Engineer: What is the target?

Analyst: A GIY-YIG nuclease family protein from the Patescibacteria group, possibly just one domain. The binding site spans strands, neighbouring helices and the C-terminal tail. Every structure and outcome here is a computed prediction, untested by experiment.

Engineer: The target sequence is: MYFVYLLQSEKDHQYYIGQTQDLSIRLEQHNAGTVRSTRHRTPFRLVGHETHPTRAEARWREYTLKRSAHQRKKFIEKLTHIPG

The starting antibody Fv, numbered sequentially along each chain, is: VH: EVQLVESGGGLVQPGGSLRLSCAASGFTFSSYEMHWVRQAPGKGLEWVASIWVEVNVKYYADSVKGRFTISADTSKNTAYLQMNSLRAEDTAVYYCARANTPNISGGGLAYWGQGTLVTVSS VL: DIQMTQSPSSLSASVGDRVTITCRASQSIRSYLAWYQQKPGKAPKLLIYSASTLQSGVPSRFSGSRSGTDFTLTISSLQPEDFATYYCQQNGYSPYTFGQGTKVEIK

The predicted pose of the binder on its target:
Amino acid sequence: MYFVYLLQSEKDHQYYIGQTQDLSIRLEQHNAGTVRSTRHRTPFRLVGHETHPTRAEARWREYTLKRSAHQRKKFIEKLTHIPG
Amino acid sequence: EVQLVESGGGLVQPGGSLRLSCAASGFTFSSYEMHWVRQAPGKGLEWVASIWVEVNVKYYADSVKGRFTISADTSKNTAYLQMNSLRAEDTAVYYCARANTPNISGGGLAYWGQGTLVTVSS
Amino acid sequence: DIQMTQSPSSLSASVGDRVTITCRASQSIRSYLAWYQQKPGKAPKLLIYSASTLQSGVPSRFSGSRSGTDFTLTISSLQPEDFATYYCQQNGYSPYTFGQGTKVEIK
């Protein structure tokens, strides 16, 4: 299983979107400061995730979210909206 | 129907160990956060630990870090709390609870078990 | 850690009264705030989540609001079955701390 995930920085309150096969390891890497692109924004909390059966689907979803402000906004809204 | 049933509570001496189980049914177990919340006799609620079951992301209260381990077995639809190095202040009713939404943090704990009593006493 | 300061610690009220319970976070938690009701010998019951969203099956006399780091649970017309202890919990930032509780007694 492959995961497209949403983190929120506890430092700047902004989001980070990524893809991984092992989210617990990847989150530890972010919070240990070993990911160059995010080390200045630690710590992060997990906000939510989507699950994909294939790497290709997860990579395509991540690619789409990074290139489309509309799709990224919808993704963030989906994972921060808590229905009753 | 969502159901959560805790088991494994009992009397244990300080320094001892105990494993609590939370048997879940009526929902897709892997899709939800599971939590342990405890309540000492006559006291308020204290959050203990949580697990994002599908992704194995875990969080702990400071009072239990290094002593307690939350885990889940998706083949048995069961969450666990392994409690080591138990202290008198760990004496409480332990509830398991499920988040109200799948794969999203920050909601509420909509489903609770009945609780299981852990007594840590000489 | 984020401290949740709940007040009052207890109150007495009559059936039909408007009851207000407050919870203050020691730092911003946005709207990541839940309210629970607990009766003696029972597990807690979720009333409100996301500061103001009513959980399914909860009577509409319960409502929640947020002003900055101050959160309020309101019971618009207290009923006999509302005699209970109420807890807030922040659930945005681990550890997910509870307030100390407010015991509501019927006069």

The first trial is heavy p.Glu54Phe. The glutamate rests against target Phe3 and Thr51 and hydrogen-bonds to His49 and Thr51. How is predicted binding affected?

Analyst: Very negatively. No reliable pose emerges, probably because a bulky ring cannot supply those hydrogen bonds.

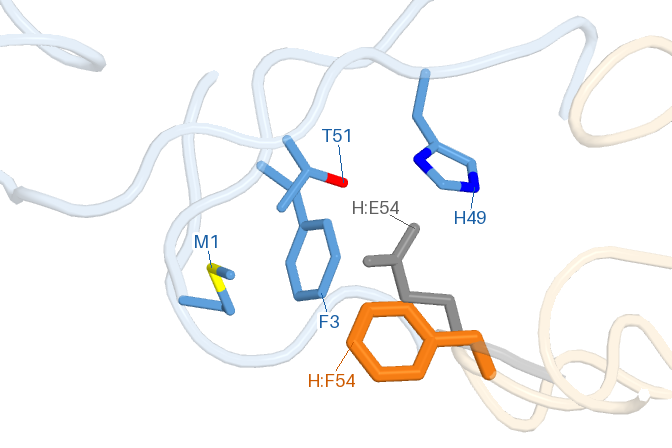
Heavy p.Glu54Phe beside target Phe3, His49 and Thr51, with the old side chain gray, the new orange and target residues blue. Each close-up shows one of several predicted models, with close polar atoms joined by dashes; the text follows the consensus of the predictions, so the two can differ.

Engineer: Heavy Ile104 touches target Leu79, while light Tyr49 lies against Ile82 and hydrogen-bonds to the Pro83 and Gly84 backbone. Do heavy p.Ile104Leu and light p.Tyr49Phe together hold the modelled target more firmly?

Analyst: No, far less firmly, with no dependable pose. Losing the tyrosine hydroxyl or reshaping the isoleucine could each be responsible.

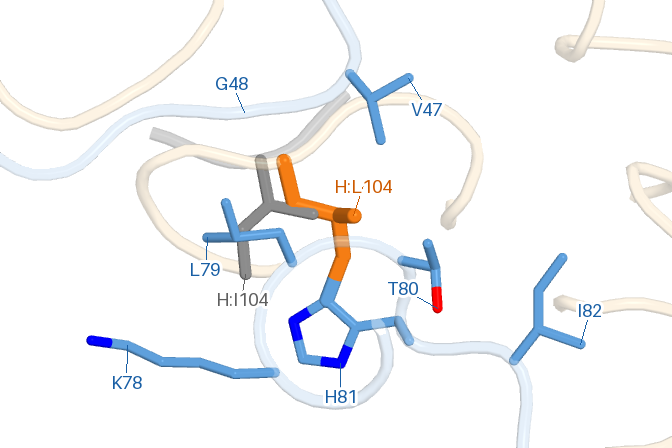
Heavy p.Ile104Leu near target Leu79 and Ile82.

Engineer: Take heavy p.Glu54Gln with heavy p.Val55Asp. Glu54 bonds to target His49 and Thr51, and Val55 nestles against Phe3, Leu23 and His49. Is that a predicted upgrade?

Analyst: No, a large downgrade, and the placement is uncertain. Burying a charge among greasy residues is a plausible cost, though neither change is isolated.

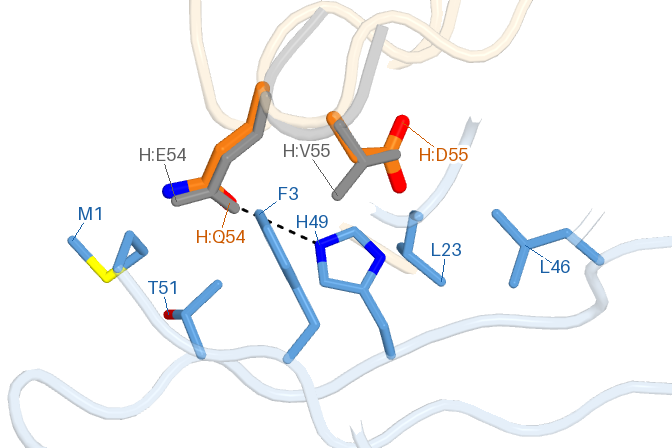
Heavy p.Glu54Gln and p.Val55Asp among target Phe3, Leu23, His49 and Thr51.

Engineer: Heavy Tyr59 grazes target Leu27, Arg45 and Leu46. In the model, does p.Tyr59Trp tighten or loosen the complex?

Analyst: It loosens it. Tryptophan settles against Leu46, but heavy Val57 loses Leu27, suggesting the larger ring disturbs its neighbour.

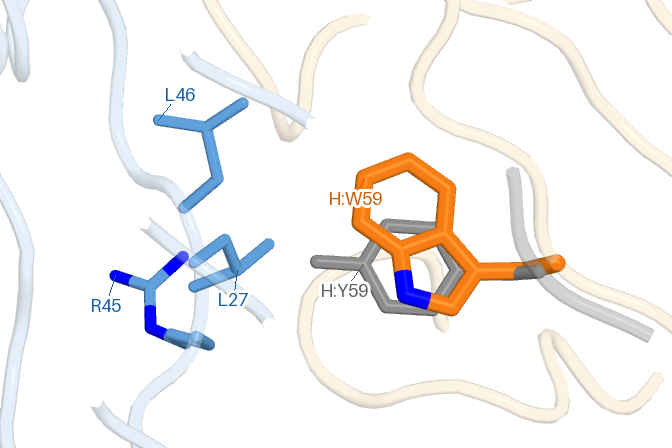
Heavy p.Tyr59Trp with target Leu27, Arg45 and Leu46.

Engineer: Light Arg30 hydrogen-bonds to target Tyr15. What does p.Arg30Glu do to predicted binding?

Analyst: It improves it, making this the running best. Glutamate gives up that bond and only brushes Gln8 and His13. Negative charge may suit the surroundings, but the contacts don't explain the gain.

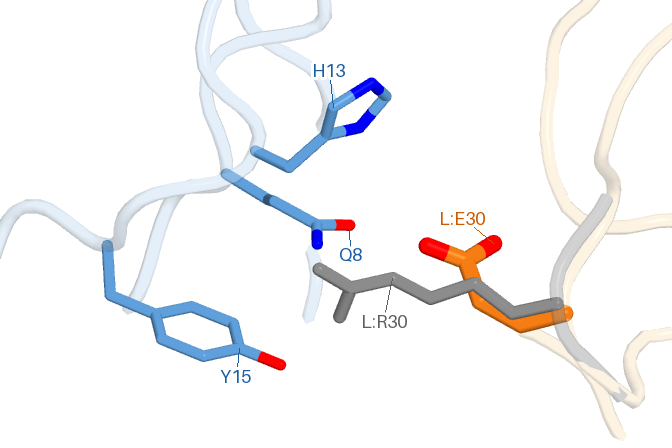
Light p.Arg30Glu near target Gln8, His13 and Tyr15.

Engineer: Heavy Gly106 skims target Ile82. Is p.Gly106Asp expected to grip more firmly than the running best?

Analyst: No, far less firmly, and no convincing pose is found. The loop may need glycine's flexibility, or aspartate may sit badly beside hydrophobic Ile82.

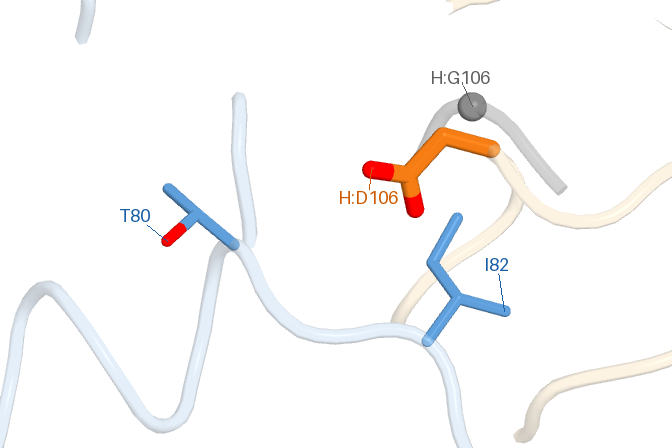
Heavy p.Gly106Asp overlaid on the earlier design's pose, near target Thr80 and Ile82.

Engineer: Back to heavy Tyr59 and its faint contact with target Leu27, Arg45 and Leu46. Is p.Tyr59Pro a predicted upgrade?

Analyst: No, a large downgrade. Proline keeps no consistent contact. Heavy Trp52 loses Gly48, Glu54 its Thr51 bond, and Val55 trades Phe3 for Leu46, while heavy Thr101 and Ile104 pick up His81. Like tryptophan, proline seems to unsettle CDR-H2, only more so.

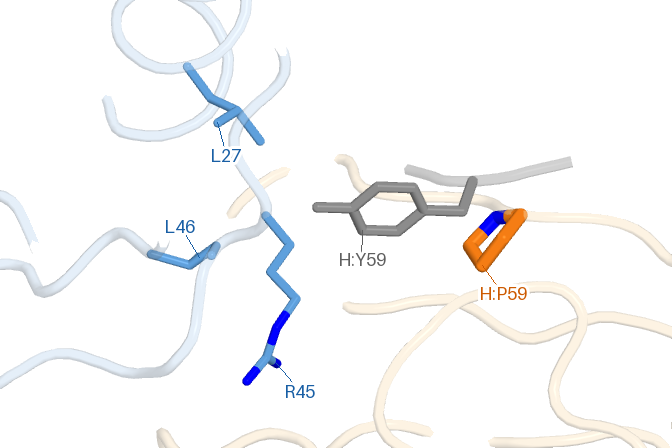
Heavy p.Tyr59Pro with target Leu27, Arg45 and Leu46.

Engineer: Heavy Thr101 leans on target Ile82 and Pro83. Heavy Asn103 lies against His49, bonding through both backbone and side chain. Do p.Thr101Glu and p.Asn103Leu tighten or loosen the modelled complex?

Analyst: They loosen it greatly, leaving no trustworthy pose. Charge beside a nonpolar patch could hurt, as could losing asparagine's amide.

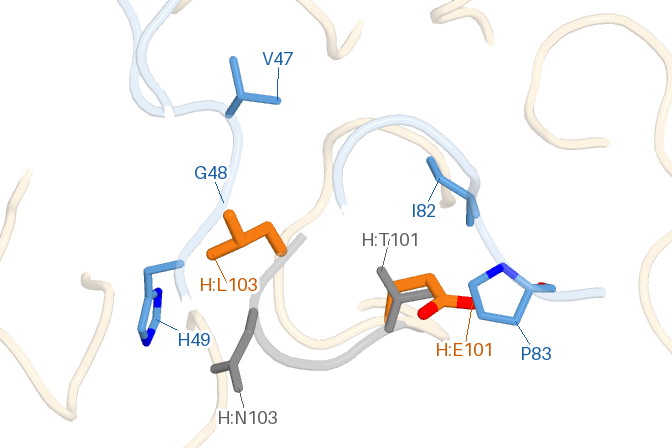
Heavy p.Thr101Glu and p.Asn103Leu overlaid on the earlier design's pose, near target His49, Ile82 and Pro83.

Engineer: And how does heavy p.Asn103Leu alone, at that His49 contact, affect predicted binding?

Analyst: Very negatively, again without a settled pose. This change suffices for a large loss, so the effect of p.Thr101Glu stays unknown. Leucine is similar in size, which suggests polarity matters here.

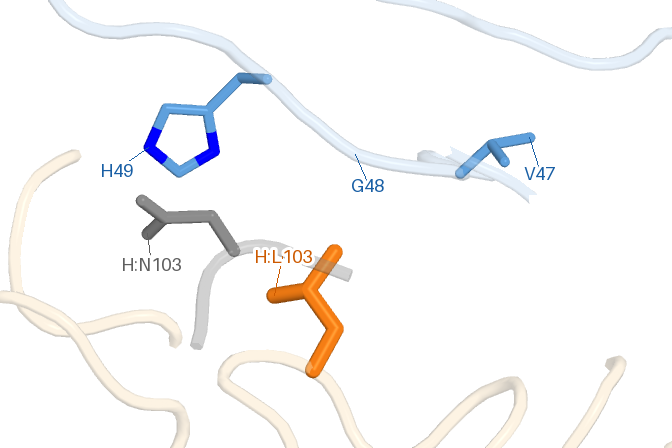
Heavy p.Asn103Leu overlaid on the earlier design's pose, beside target Val47, Gly48 and His49.

Engineer: Consider heavy p.Asn103Ala, also at target His49, with light p.Ser50Met, where serine just reaches Ile82. Is the predicted hold firmer?

Analyst: No, much weaker, and the model cannot place the antibody with confidence. That fits a need for polarity at heavy 103, although methionine may contribute.

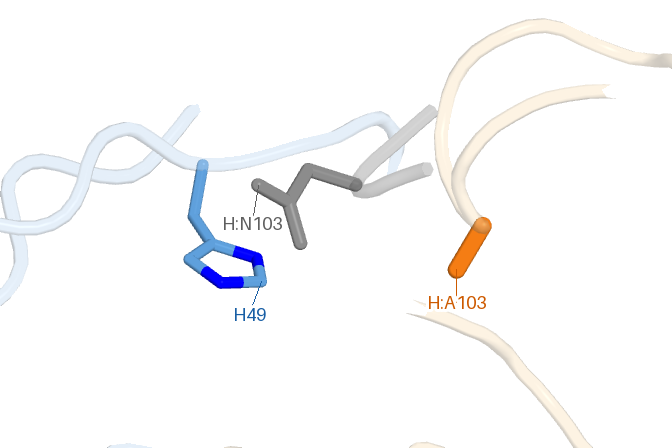
Heavy p.Asn103Ala overlaid on the earlier design's pose, beside target His49.

Engineer: Heavy Asn56 brushes target Ser24, and light Tyr93 rests against Glu10 and Arg45. Are heavy p.Asn56Lys and light p.Tyr93Phe a predicted upgrade?

Analyst: Yes, and both carry into the running best. Their contacts stay as before, while heavy Glu54 loses its His49 bond and heavy Thr101 loses Pro83. That doesn't explain the gain, and neither change can take sole credit.

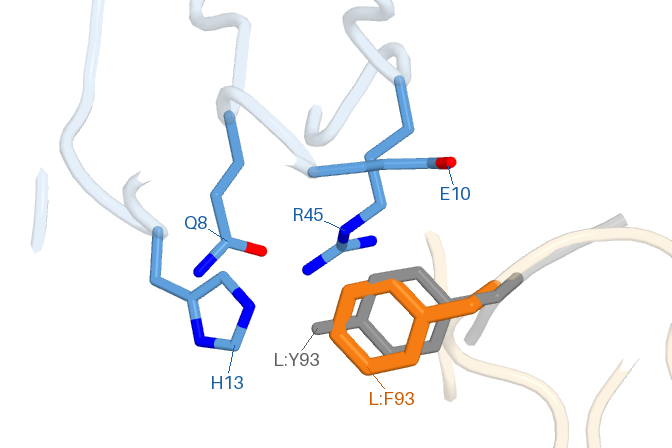
Light p.Tyr93Phe near target Glu10 and Arg45.

Engineer: Heavy Lys56 now grazes target Ser24. Does p.Lys56Gly tighten or loosen the computed complex?

Analyst: It loosens it. The faint Ser24 contact remains, so perhaps glycine makes the loop too flexible, or lysine's charge helps.

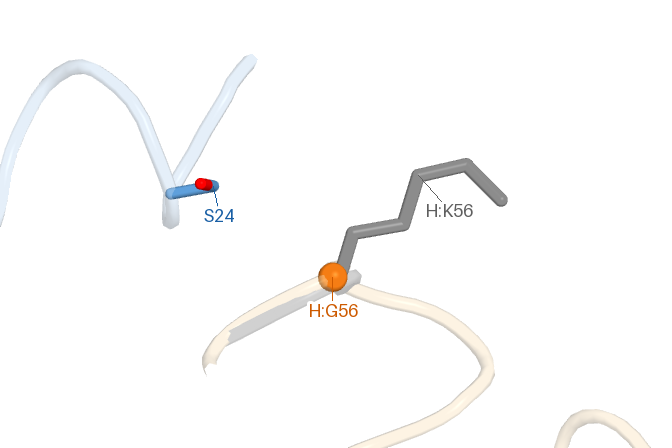
Heavy p.Lys56Gly beside target Ser24.

Engineer: Heavy Val57 fits against target Leu23, Ser24, Leu27 and Leu46. How does p.Val57Leu affect predicted binding?

Analyst: Negatively. Leucine loses Leu23, and a hydrogen bond the running best makes from heavy Tyr59 to the Leu46 backbone disappears, although light Tyr49 gains one to the Gly84 backbone. The patch apparently suits valine's compact shape.

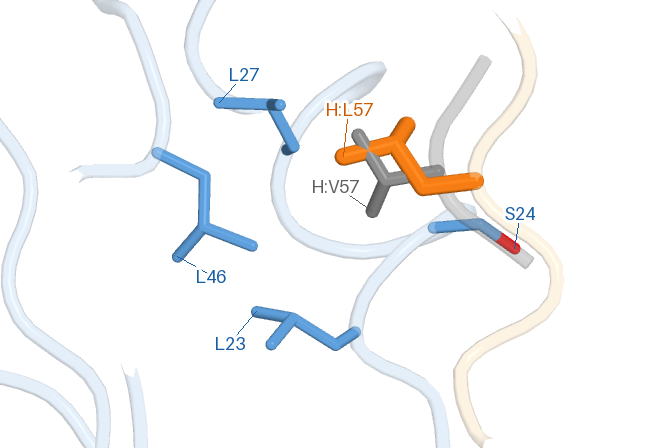
Heavy p.Val57Leu among target Leu23, Ser24, Leu27 and Leu46.

Engineer: Heavy Gly107 skims target Ile82, while light Tyr49 contacts Ile82 and bonds to the Pro83 backbone. Are heavy p.Gly107Phe and light p.Tyr49Trp expected to bind more firmly than the running best?

Analyst: No, far less firmly. Both rings meet His81, and phenylalanine also touches Thr80. Heavy Trp52 gains Val47, and bonds form from heavy Glu54 to His49 and light Glu30 to His13. But the Pro83 bond goes, as does heavy Ser105's side-chain bond to the Val47 backbone. The combined bulk probably displaces the target's tail.

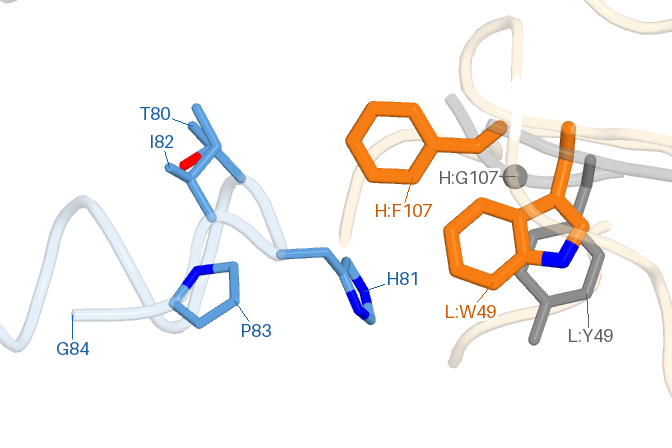
Heavy p.Gly107Phe and light p.Tyr49Trp along target residues Thr80 to Gly84.

Engineer: Heavy Glu33 has no consistent contact with the target. Is p.Glu33Gln a predicted upgrade?

Analyst: Yes, and it becomes the running best. Glutamine makes no lasting contact either, so the effect is presumably indirect, perhaps from removing a charge near the binding loops.

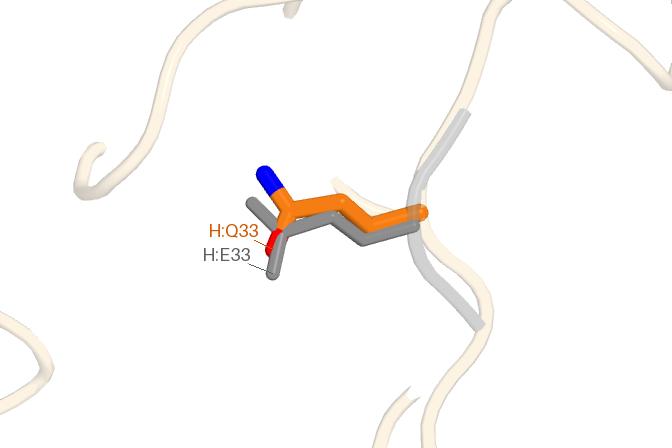
Heavy p.Glu33Gln, with no target residue close enough to draw.

Engineer: Heavy Asn103 still bonds to target His49 through backbone and side chain. Does p.Asn103Lys tighten or loosen the modelled complex?

Analyst: Neither; it is about the same, so asparagine stays. Lysine keeps the backbone bond and contact with His49, but its side chain bonds to Thr51 instead. Unlike leucine or alanine, it can donate a hydrogen bond, which may be what this position needs.

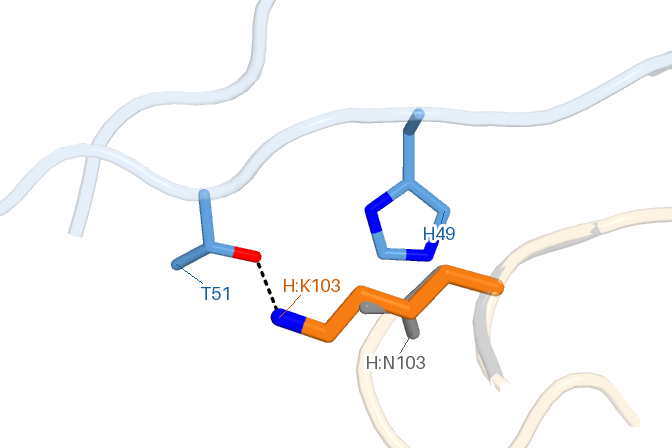
Heavy p.Asn103Lys beside target His49 and Thr51.

Engineer: Which design is best overall?

Analyst: The one with heavy p.Glu33Gln and p.Asn56Lys plus light p.Arg30Glu and p.Tyr93Phe. It is predicted to bind far better than the start, with a confidently modelled interface in which light Glu30 bonds to target Gln8. Its sequence is: VH: EVQLVESGGGLVQPGGSLRLSCAASGFTFSSYQMHWVRQAPGKGLEWVASIWVEVKVKYYADSVKGRFTISADTSKNTAYLQMNSLRAEDTAVYYCARANTPNISGGGLAYWGQGTLVTVSS VL: DIQMTQSPSSLSASVGDRVTITCRASQSIESYLAWYQQKPGKAPKLLIYSASTLQSGVPSRFSGSRSGTDFTLTISSLQPEDFATYYCQQNGFSPYTFGQGTKVEIK

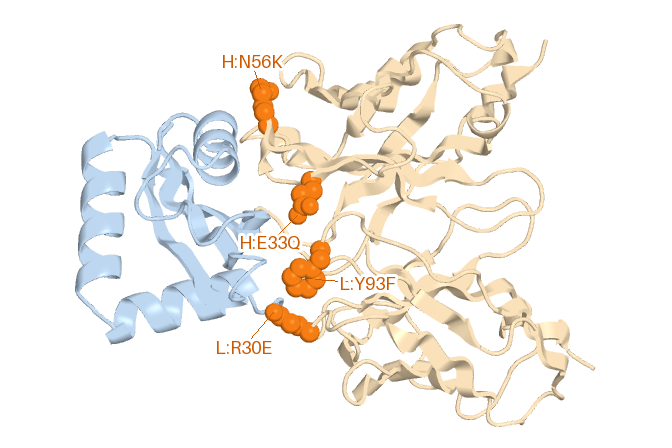
The final complex, with the target pale blue, the binder pale orange and side chains differing from the start as orange spheres.

Engineer: So what does this target want from a binder?

Analyst: The predictions favor preserving the hydrogen bonds along the target's strand. Heavy Ser105 and residue 103 pair with the Val47 and His49 backbone, and 103 appears to need a polar donor, asparagine or lysine. Heavy Glu54 bonds to Thr51, and heavy Tyr59 to the Leu46 backbone.

Alongside, they favor close nonpolar fits: heavy Trp52 over Leu46, Gly48 and His49, compact valines at heavy 55 and 57 against the patch around Phe3, Leu23 and Leu27, and heavy Ile104 against Leu79 and Ile82. Heavy Thr101 and light Tyr49 hold the tail, while light Tyr32, Gly92 and Phe93 surround Arg45.

The predicted gains come from the periphery: glutamate at light 30, neutral glutamine at heavy 33, and heavy Lys56 with light Phe93. The predictions argue against phenylalanine at heavy 54, nonpolar residues at heavy 103, tryptophan or proline at heavy 59, glycine at heavy 56, leucine at heavy 57 and aspartate at heavy 106. Less certainly, since those changes came in pairs, they discourage charge at heavy 55 and extra bulk against the tail.